The target is a DinB-like domain-containing protein from Paenibacillaceae: MNKKELLLHEWDICYDKEDWFPPLCEALKGVTEAEADWRPEGAAANTIRETVRHLTFYKERSLKRLSGENPHYPDGLTNDDTFAAYGERVETWEEEAARLEHVHKAVRAALAELSEDDLERPLTKTTIALTVTSLVVHDAYHIGQIVQIRKLQGSWPARRSFD

The starting binder is a nanobody: EVQLVESGGGLVQPGGSLRLSCAASGFFFNVYWMSWVRQAPGKGLEWVAVINPDGSETDYVDSVKGRFTISRDNAKKSLYLQMNSLRAEDTAVYYCARVFYFYPGSRGPKEDVRGQGTLVTVSS

Folding the sequences together gives this model.
Amino acid sequence: MNKKELLLHEWDICYDKEDWFPPLCEALKGVTEAEADWRPEGAAANTIRETVRHLTFYKERSLKRLSGENPHYPDGLTNDDTFAAYGERVETWEEEAARLEHVHKAVRAALAELSEDDLERPLTKTTIALTVTSLVVHDAYHIGQIVQIRKLQGSWPARRSFD
Amino acid sequence: EVQLVESGGGLVQPGGSLRLSCAASGFFFNVYWMSWVRQAPGKGLEWVAVINPDGSETDYVDSVKGRFTISRDNAKKSLYLQMNSLRAEDTAVYYCARVFYFYPGSRGPKEDVRGQGTLVTVSS
Repeated sequence: MNKKELLLHEWDICYDKEDWFPPLCEALKGVTEAEADWRPEGAAANTIRETVRHLTFYKERSLKRLSGENPHYPDGLTNDDTFAAYGERVETWEEEAARLEHVHKAVRAALAELSEDDLERPLTKTTIALTVTSLVVHDAYHIGQIVQIRKLQGSWPARRSFD
Repeated sequence: EVQLVESGGGLVQPGGSLRLSCAASGFFFNVYWMSWVRQAPGKGLEWVAVINPDGSETDYVDSVKGRFTISRDNAKKSLYLQMNSLRAEDTAVYYCARVFYFYPGSRGPKEDVRGQGTLVTVSS
């Protein structure tokens, strides 16, 4: 297994391939608008929607950087801002989940086009390979939070849905 | 630099046809949803058609269904709109747009890049 094949494998287990933890498609399955906006007790906890916005932000930024774009963000934007503040748009939960799916699949397709040598080239502070590895770990970290929120709110295991 | 350049607009009689083209450069064209949006004189932007990265899924605003066909050629980094049975109300500037997401049943695609546009005039 070469480096690209390994990274694509790890990328897939984050979204729609079962492995040691529920992928995002399973972790989010059956989440309603109200459940997406439910905030755990104890003040500073993020909701499922906020966490999905956060994941989407970094994946979209990485996709644009992979293609050589230099996306513009407001001066002083912090990591905490990415949970709540992506523009002034009001999206439904289904639209937020679709944004995440679209960008995750777009990054996969972009990675599939790269050579092994491309993976060692710098993206910003580190290589493309290390950036992707960090995004995989980041997904696993936040999937754990999403599942924990669902346990606390009483929506785990996911509701059965019809295909 | 991301660029979307539309062409193929012009004057056409009602019932006629036109084919719009959009040349894309500066990004991974084949990983993005793409759309056509239009702006009639004195009106806001209206979503017209959307197509997924591999071309297997399309959707249209109701007013153009059955008359317009969106397509793409990923090898040429090009987006197309075939417009048939044109009506006066189709008169607009048509823009090629890169979509950052779309969900069927939503209020339409959300774009982050739009071209300069090409004018389509449907008139006797």

The site is mostly helical. It offers nonpolar side chains such as Leu63, Leu66, Ala98, Ala106 and Ala110, alongside His102 and charged residues including Lys64, Glu69, Glu95 and Arg99. The nanobody reaches it mainly through two loops, CDR1 and CDR3. Numbering runs sequentially along each chain, with no antibody scheme.

Every structure and outcome here is a computed prediction, untested by experiment. Each candidate makes its substitutions in the current lead, the best binder design so far.

What happens when CDR3 takes Ser106→Asn and Lys110→Arg?

Result: The candidate comes out behind the starting design in the prediction. Ser106 rests against target Glu95, while Lys110 only grazes target Arg89. The variant cannot be placed reliably, so its contacts are unknown and neither substitution can be singled out.

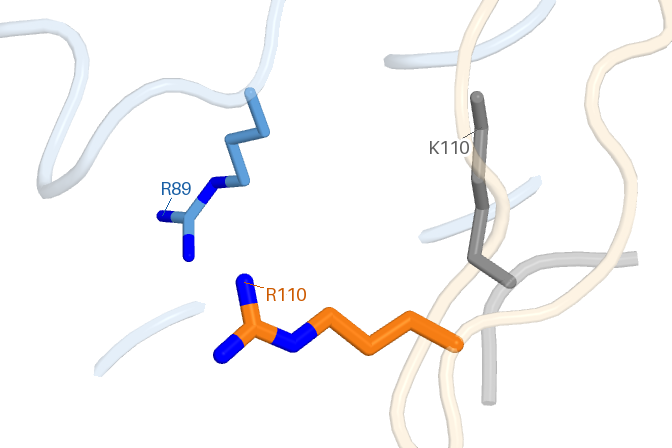
Lys110→Arg near target Arg89, with the old side chain in gray, the new one in orange and target residues in blue. Here and below, any dashes link polar atoms that lie close in one sampled model; the discussion ignores those that don't recur across predictions.

How does the binder fare with Trp33→Ser in CDR1 and Tyr101→Arg in CDR3?

Result: It falls behind. Both original rings lie against target His102, and Tyr101 also meets target Arg99. No dependable pose emerges, plausibly because aromatic surface disappears and a positive charge arrives beside the target's arginine.

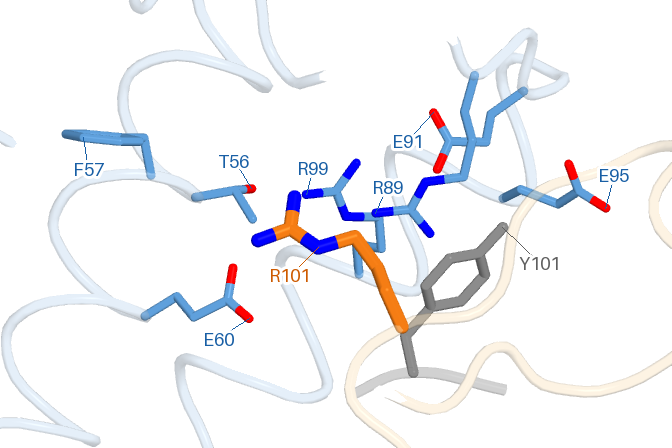
Tyr101→Arg, laid onto the earlier design's pose, with target residues including Glu60, Glu91, Glu95 and Arg99.

What does Asn30→Arg do in CDR1?

Result: The prediction puts it behind the current lead. Asn30 barely reaches target Glu113. Arginine could in principle pair with that acid, but the variant has no reliable placement, and the contacts leave the setback unexplained.

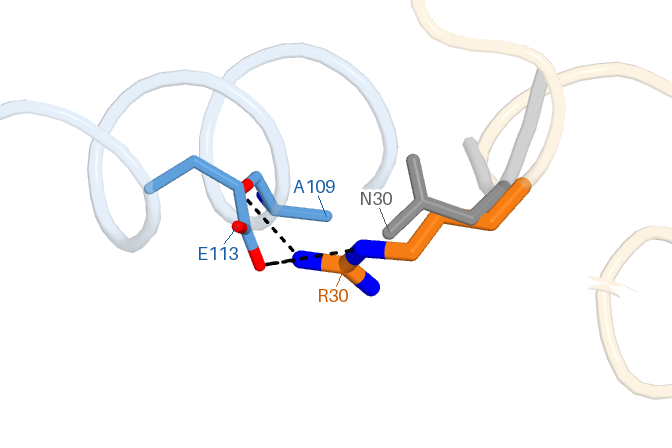
Asn30→Arg near target Ala109 and Glu113.

Where does Phe28→Ala, also in CDR1, leave the design?

Result: This candidate comes out behind. Phe28 spreads its ring across target Leu66, Ser67 and Ala110. Alanine's methyl group probably cannot cover that largely nonpolar patch, and the binder's position becomes uncertain.

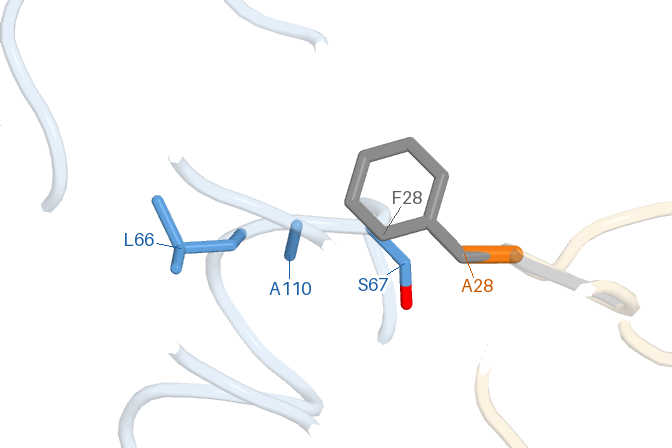
Phe28→Ala, laid onto the earlier design's pose, beside target Leu66, Ser67 and Ala110.

What follows from Phe27→Gln and Tyr32→Glu in CDR1?

Result: The pair lands behind in the prediction. Phe27 only brushes target Ser67 and Glu69, whereas Tyr32 sits against target Leu63. A charged glutamate would likely suit that leucine poorly, though without a trustworthy pose or separate variants the cause stays open.

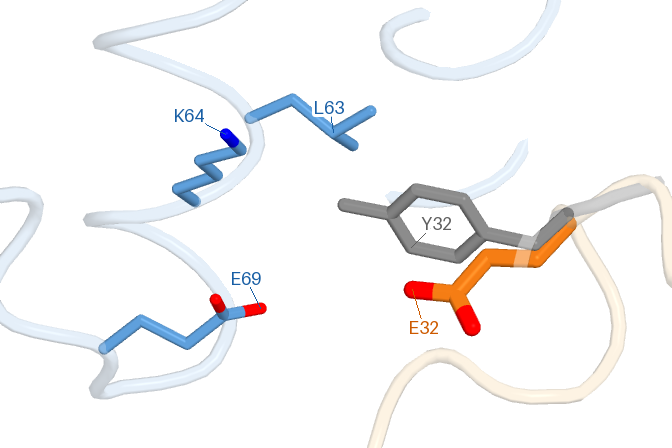
Tyr32→Glu, laid onto the earlier design's pose, near target Leu63, Lys64 and Glu69.

How do Trp33→Tyr in CDR1 and Phe100→Leu in CDR3 change the picture?

Result: The candidate comes out far ahead and becomes the current lead, carrying both substitutions forward. Tyr33 lies against target His102, as tryptophan does. Position 100 trades phenylalanine's contact with target Glu60 for a hydrogen bond from its backbone to target His102, and binder Arg107 gains a salt bridge to target Glu95. Since leucine's side chain cannot form hydrogen bonds, its effect may be to let the loop settle differently. This comparison alone cannot divide the credit.

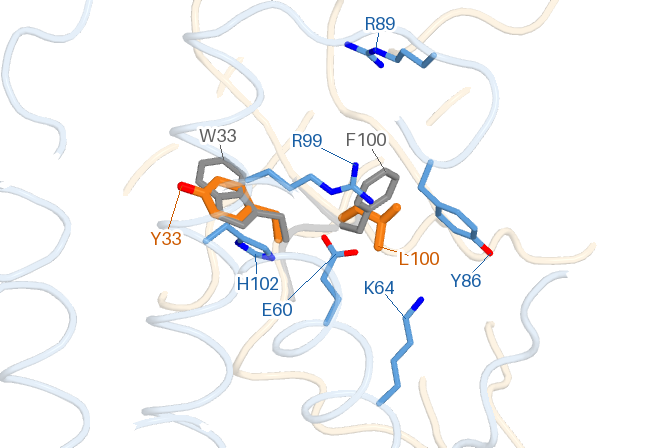
Phe100→Leu and Trp33→Tyr, with target residues including Glu60, Arg99 and His102.

What if CDR1 takes Val31→Tyr and CDR3 takes Lys110→Asp?

Result: The design drops far behind. In the current lead, compact Val31 fits against target Ala106 and Ala109, and Lys110 lies along target Arg89. The variant finds no convincing pose. Tyrosine may be too bulky so close to the helix, and any attraction between aspartate and the target's arginine fails to rescue the pair.

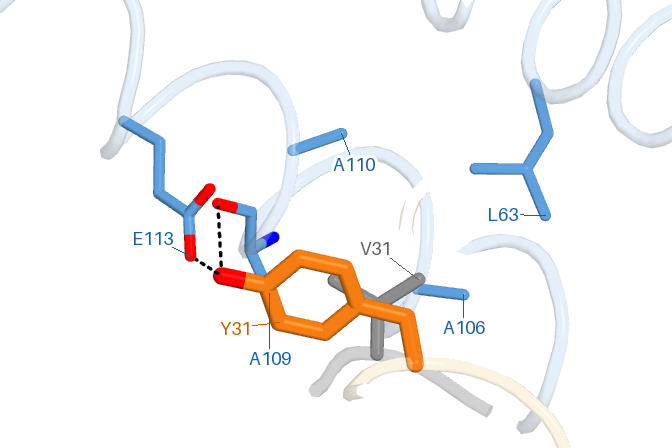
Val31→Tyr among target Leu63, Ala106, Ala109, Ala110 and Glu113.

How does Tyr101→Gly in CDR3 compare?

Result: It comes out far behind in the prediction. Tyr101 now hydrogen-bonds to target Glu91 and nestles among target Glu91, Glu95 and Arg99. Tyrosine suits such surroundings, offering a ring to the carbon stems of charged side chains and a hydroxyl to their tips. Glycine offers neither and adds flexibility, which probably explains why no reliable pose remains.

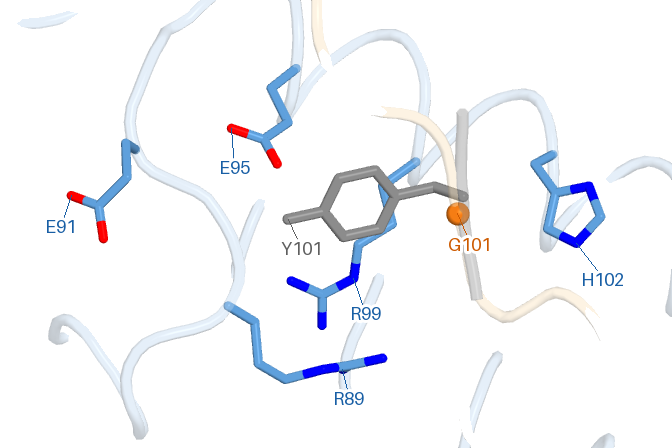
Tyr101→Gly with target Arg89, Glu91, Glu95, Arg99 and His102.

What is the effect of Tyr103→Asn with Arg107→Lys, both in CDR3?

Result: Together they put the candidate far behind. Tyr103 covers target Glu94 and Ala98. Arg107 lies against target Arg89 despite their like charges, hydrogen-bonds to the backbone of target Val90 and pairs with target Glu95. Lysine keeps the charge but lacks arginine's broad hydrogen-bonding group, while asparagine is smaller and more polar than tyrosine. Either could account for the variant's uncertain placement.

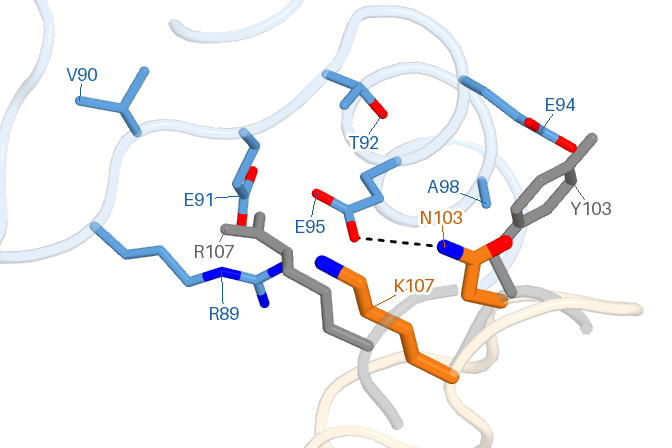
Arg107→Lys and Tyr103→Asn, with target residues including Arg89, Val90, Glu94, Glu95 and Ala98.

How does CDR1 respond to Phe28→Ser and Val31→Ser?

Result: The prediction places this pair far behind. Between them, Phe28 and Val31 cover target Leu66, Ser67, Ala106, Ala109 and Ala110. Small polar serines presumably match that mostly nonpolar surface badly, and the complex has no well-defined arrangement.

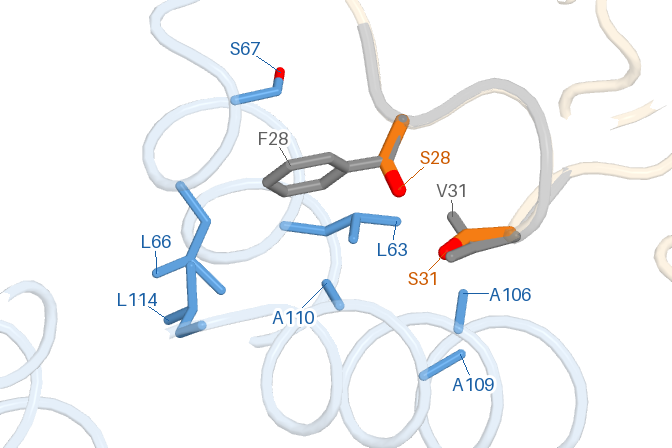
Val31→Ser and Phe28→Ser, laid onto the earlier design's pose, with target residues including Leu66, Ser67, Ala106, Ala109 and Ala110.

What comes of Tyr33→Trp, which restores the starting residue in CDR1?

Result: It comes out ahead and becomes the current lead. Trp33 keeps the contact with target His102 and adds a hydrogen bond to it; the gain may reflect that bond or simply a better-fitting ring. The design now differs from the start only by Phe100→Leu, so the earlier advance can be credited to that substitution.

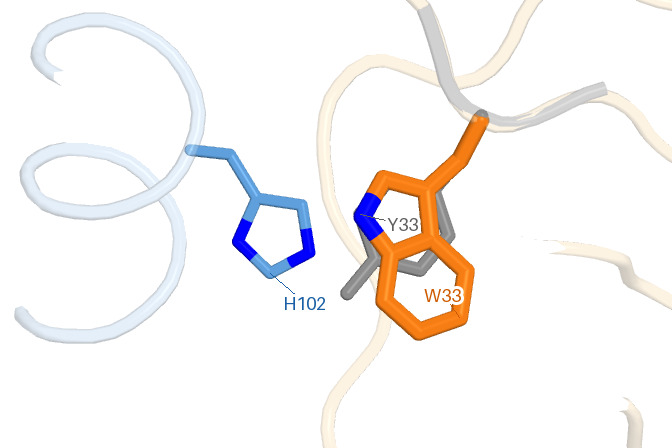
Tyr33→Trp beside target His102.

Where do Phe28→Leu in CDR1 and Arg107→Asp in CDR3 take the design?

Result: The candidate finishes behind. Leu28 touches target Ser67 and makes a backbone hydrogen bond to it, but lacks phenylalanine's reach to target Leu66 and Ala110. Asp107 holds no steady contact, giving up arginine's links to target Val90 and Glu95. Elsewhere, Tyr101 gains contact with target Ala98 but loses its hydrogen bond to target Glu91, Trp33 loses its bond to target His102, and binder Asp112 loses its salt bridge to target Lys64. Reduced coverage, charge reversal or both may be responsible.

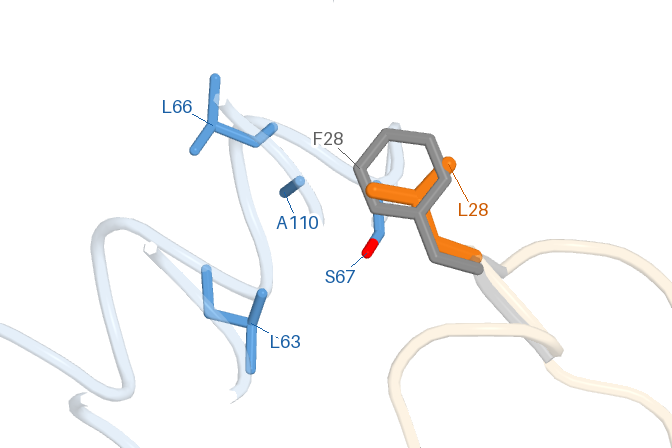
Phe28→Leu with target Leu63, Leu66, Ser67 and Ala110.

What does Tyr103→Asn do by itself?

Result: It comes out far behind in the prediction. With the ring that covers target Glu94 and Ala98 removed from CDR3, the binder cannot be positioned with confidence. This happens with Arg107 intact, suggesting that position 103 needs more nonpolar bulk than asparagine supplies.

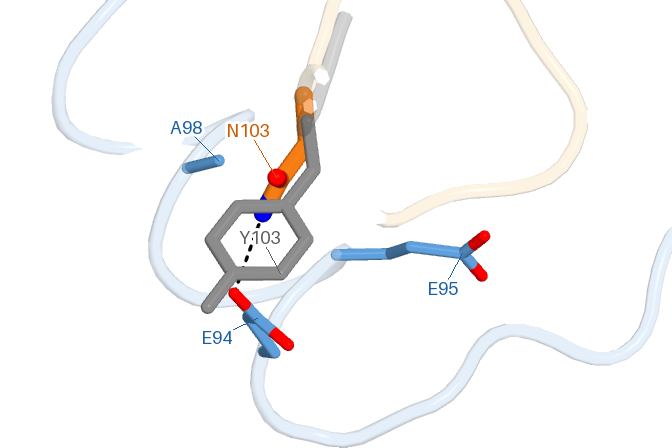
Tyr103→Asn near target Glu94, Glu95 and Ala98.

How does Gly26→Arg, at the beginning of CDR1, fare?

Result: It comes out about level, and the current lead stays. Glycine and arginine alike only skim target Ser67 and Glu69, so this position seems too peripheral for the added size and charge to matter.

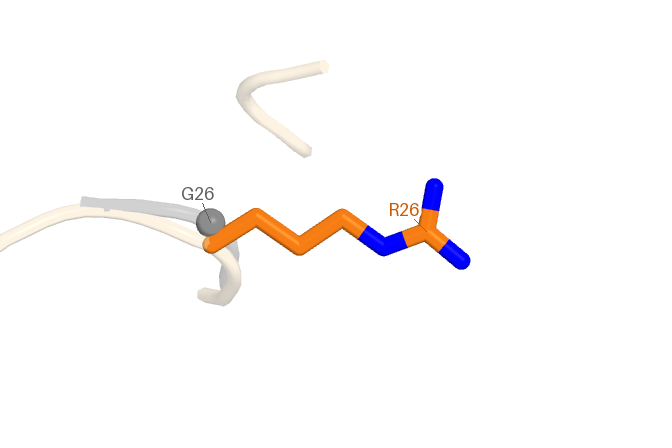
Gly26→Arg, with no target residue close enough to be drawn.

What happens with Trp33→Phe in CDR1 and Ser106→Pro in CDR3?

Result: The prediction is essentially unchanged, and neither substitution is kept. Phe33 rests on target His102 without tryptophan's hydrogen bond, and Pro106 loses serine's faint contact with target Glu95. Meanwhile, Tyr101 gains a hydrogen bond to target Arg89, Lys110 settles against that same arginine, and Arg107 against target Glu95. The hydrogen bond at position 33 thus appears dispensable here, perhaps because other contacts compensate.

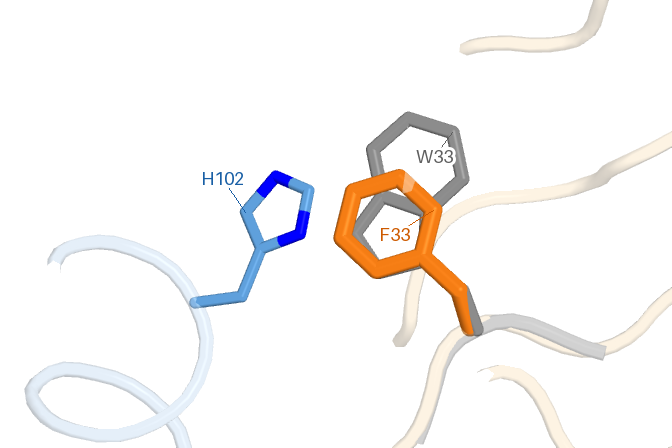
Trp33→Phe beside target His102.

What about Arg98→Gly and Asp112→Pro, at opposite ends of CDR3?

Result: This design falls far behind. Arg98 forms a salt bridge with target Glu69 while sitting near the like-charged target Lys64, which pairs with binder Asp112. The variant lacks both charges and has no dependable pose. Glycine and proline could also reshape the loop's base, so charge may be only part of the reason.

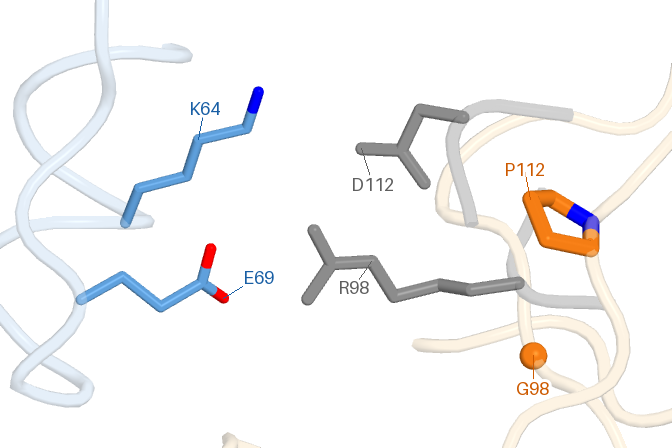
Arg98→Gly and Asp112→Pro with target Lys64 and Glu69.

How do Trp33→Tyr in CDR1 and Phe102→Thr in CDR3 perform together?

Result: They come out far behind. Tyr33 keeps contact with target His102 but not the hydrogen bond, and Thr102 loses phenylalanine's light touch on target Ala98 and His102. Tyr103 leaves target Glu94 and Ala98 to lie against and hydrogen-bond to target Glu91, where Tyr101 no longer packs. Asn30 gains a hydrogen bond to target Glu113. Tyrosine already trails tryptophan at position 33, and threonine may add to the cost by shifting CDR3.

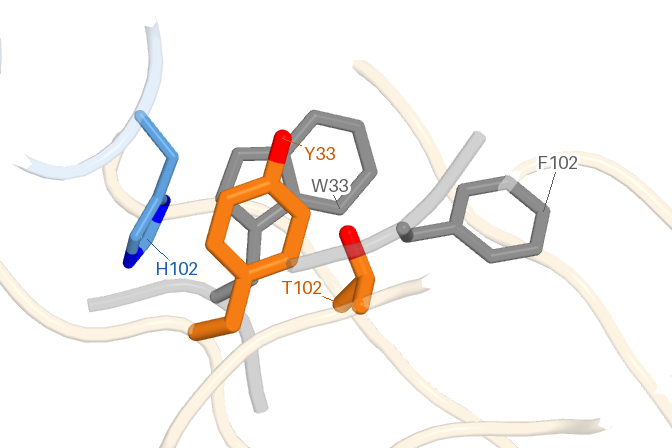
Trp33→Tyr and Phe102→Thr near target His102.

What do the CDR3 neighbors Phe102→Tyr and Tyr103→Ile bring?

Result: The candidate comes out ahead in the prediction and becomes the current lead. Where Phe102 only grazes the target, Tyr102 makes a backbone hydrogen bond to target His102. Ile103 keeps the contacts with target Glu94 and Ala98 and extends to target Glu95. Tyr101 also reaches target Ala98, while Arg107 loses its salt bridge to target Glu95. A branched nonpolar side chain apparently can replace the ring at position 103, although neither substitution can claim the gain alone.

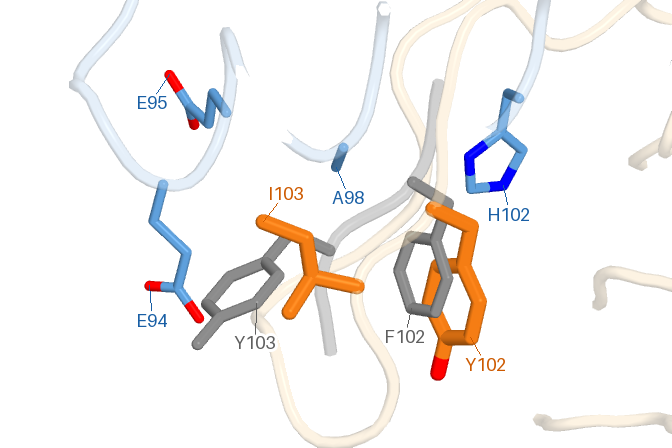
Tyr103→Ile and Phe102→Tyr with target Glu94, Glu95, Ala98 and His102.

The best design overall carries Phe100→Leu, Phe102→Tyr and Tyr103→Ile, has a confidently predicted interface and comes out far ahead of the start: EVQLVESGGGLVQPGGSLRLSCAASGFFFNVYWMSWVRQAPGKGLEWVAVINPDGSETDYVDSVKGRFTISRDNAKKSLYLQMNSLRAEDTAVYYCARVLYYIPGSRGPKEDVRGQGTLVTVSS

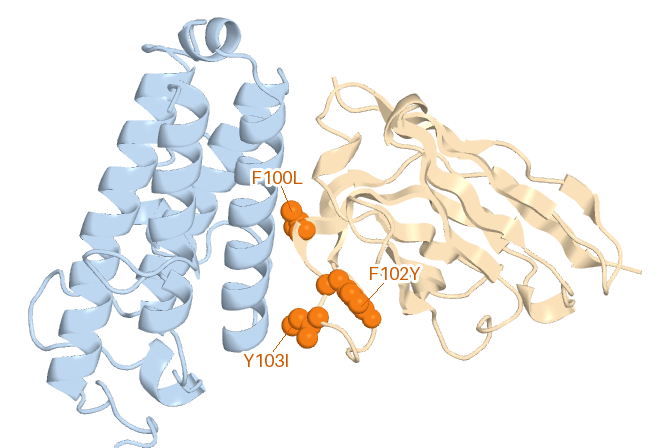
The whole final complex, with the target in pale blue, the binder in pale orange and the side chains that differ from the start as orange spheres.

Against this target, the predictions favor a CDR1 that covers the nonpolar helical surface: a large ring at Phe28 over target Leu66, Ser67 and Ala110, compact Val31 against the target's alanines, and Tyr32 on target Leu63. Position 33 suits an aromatic ring against target His102, with tryptophan ahead of tyrosine and phenylalanine about level in a paired substitution.

In CDR3, they favor leucine over phenylalanine at position 100, tyrosine at 101 among target Glu91, Glu95 and Arg99, and nonpolar bulk at 103 over target Glu94 and Ala98. The best combination tried pairs Ile103 with Tyr102, whose backbone bonds to target His102. Arg98, which pairs with target Glu69, is worth keeping together with Asp112, whereas the salt bridge from Arg107 appears optional.

The clearest things to avoid are alanine at 28, arginine at 30, glycine at 101 and asparagine at 103. Paired substitutions also argue, less directly, against bulky or polar residues at 31, an acid at 32 or 107, and glycine with proline at the base of CDR3. Overall, the predictions favor well-fitted nonpolar and aromatic side chains, even where the target's surface is rich in charge.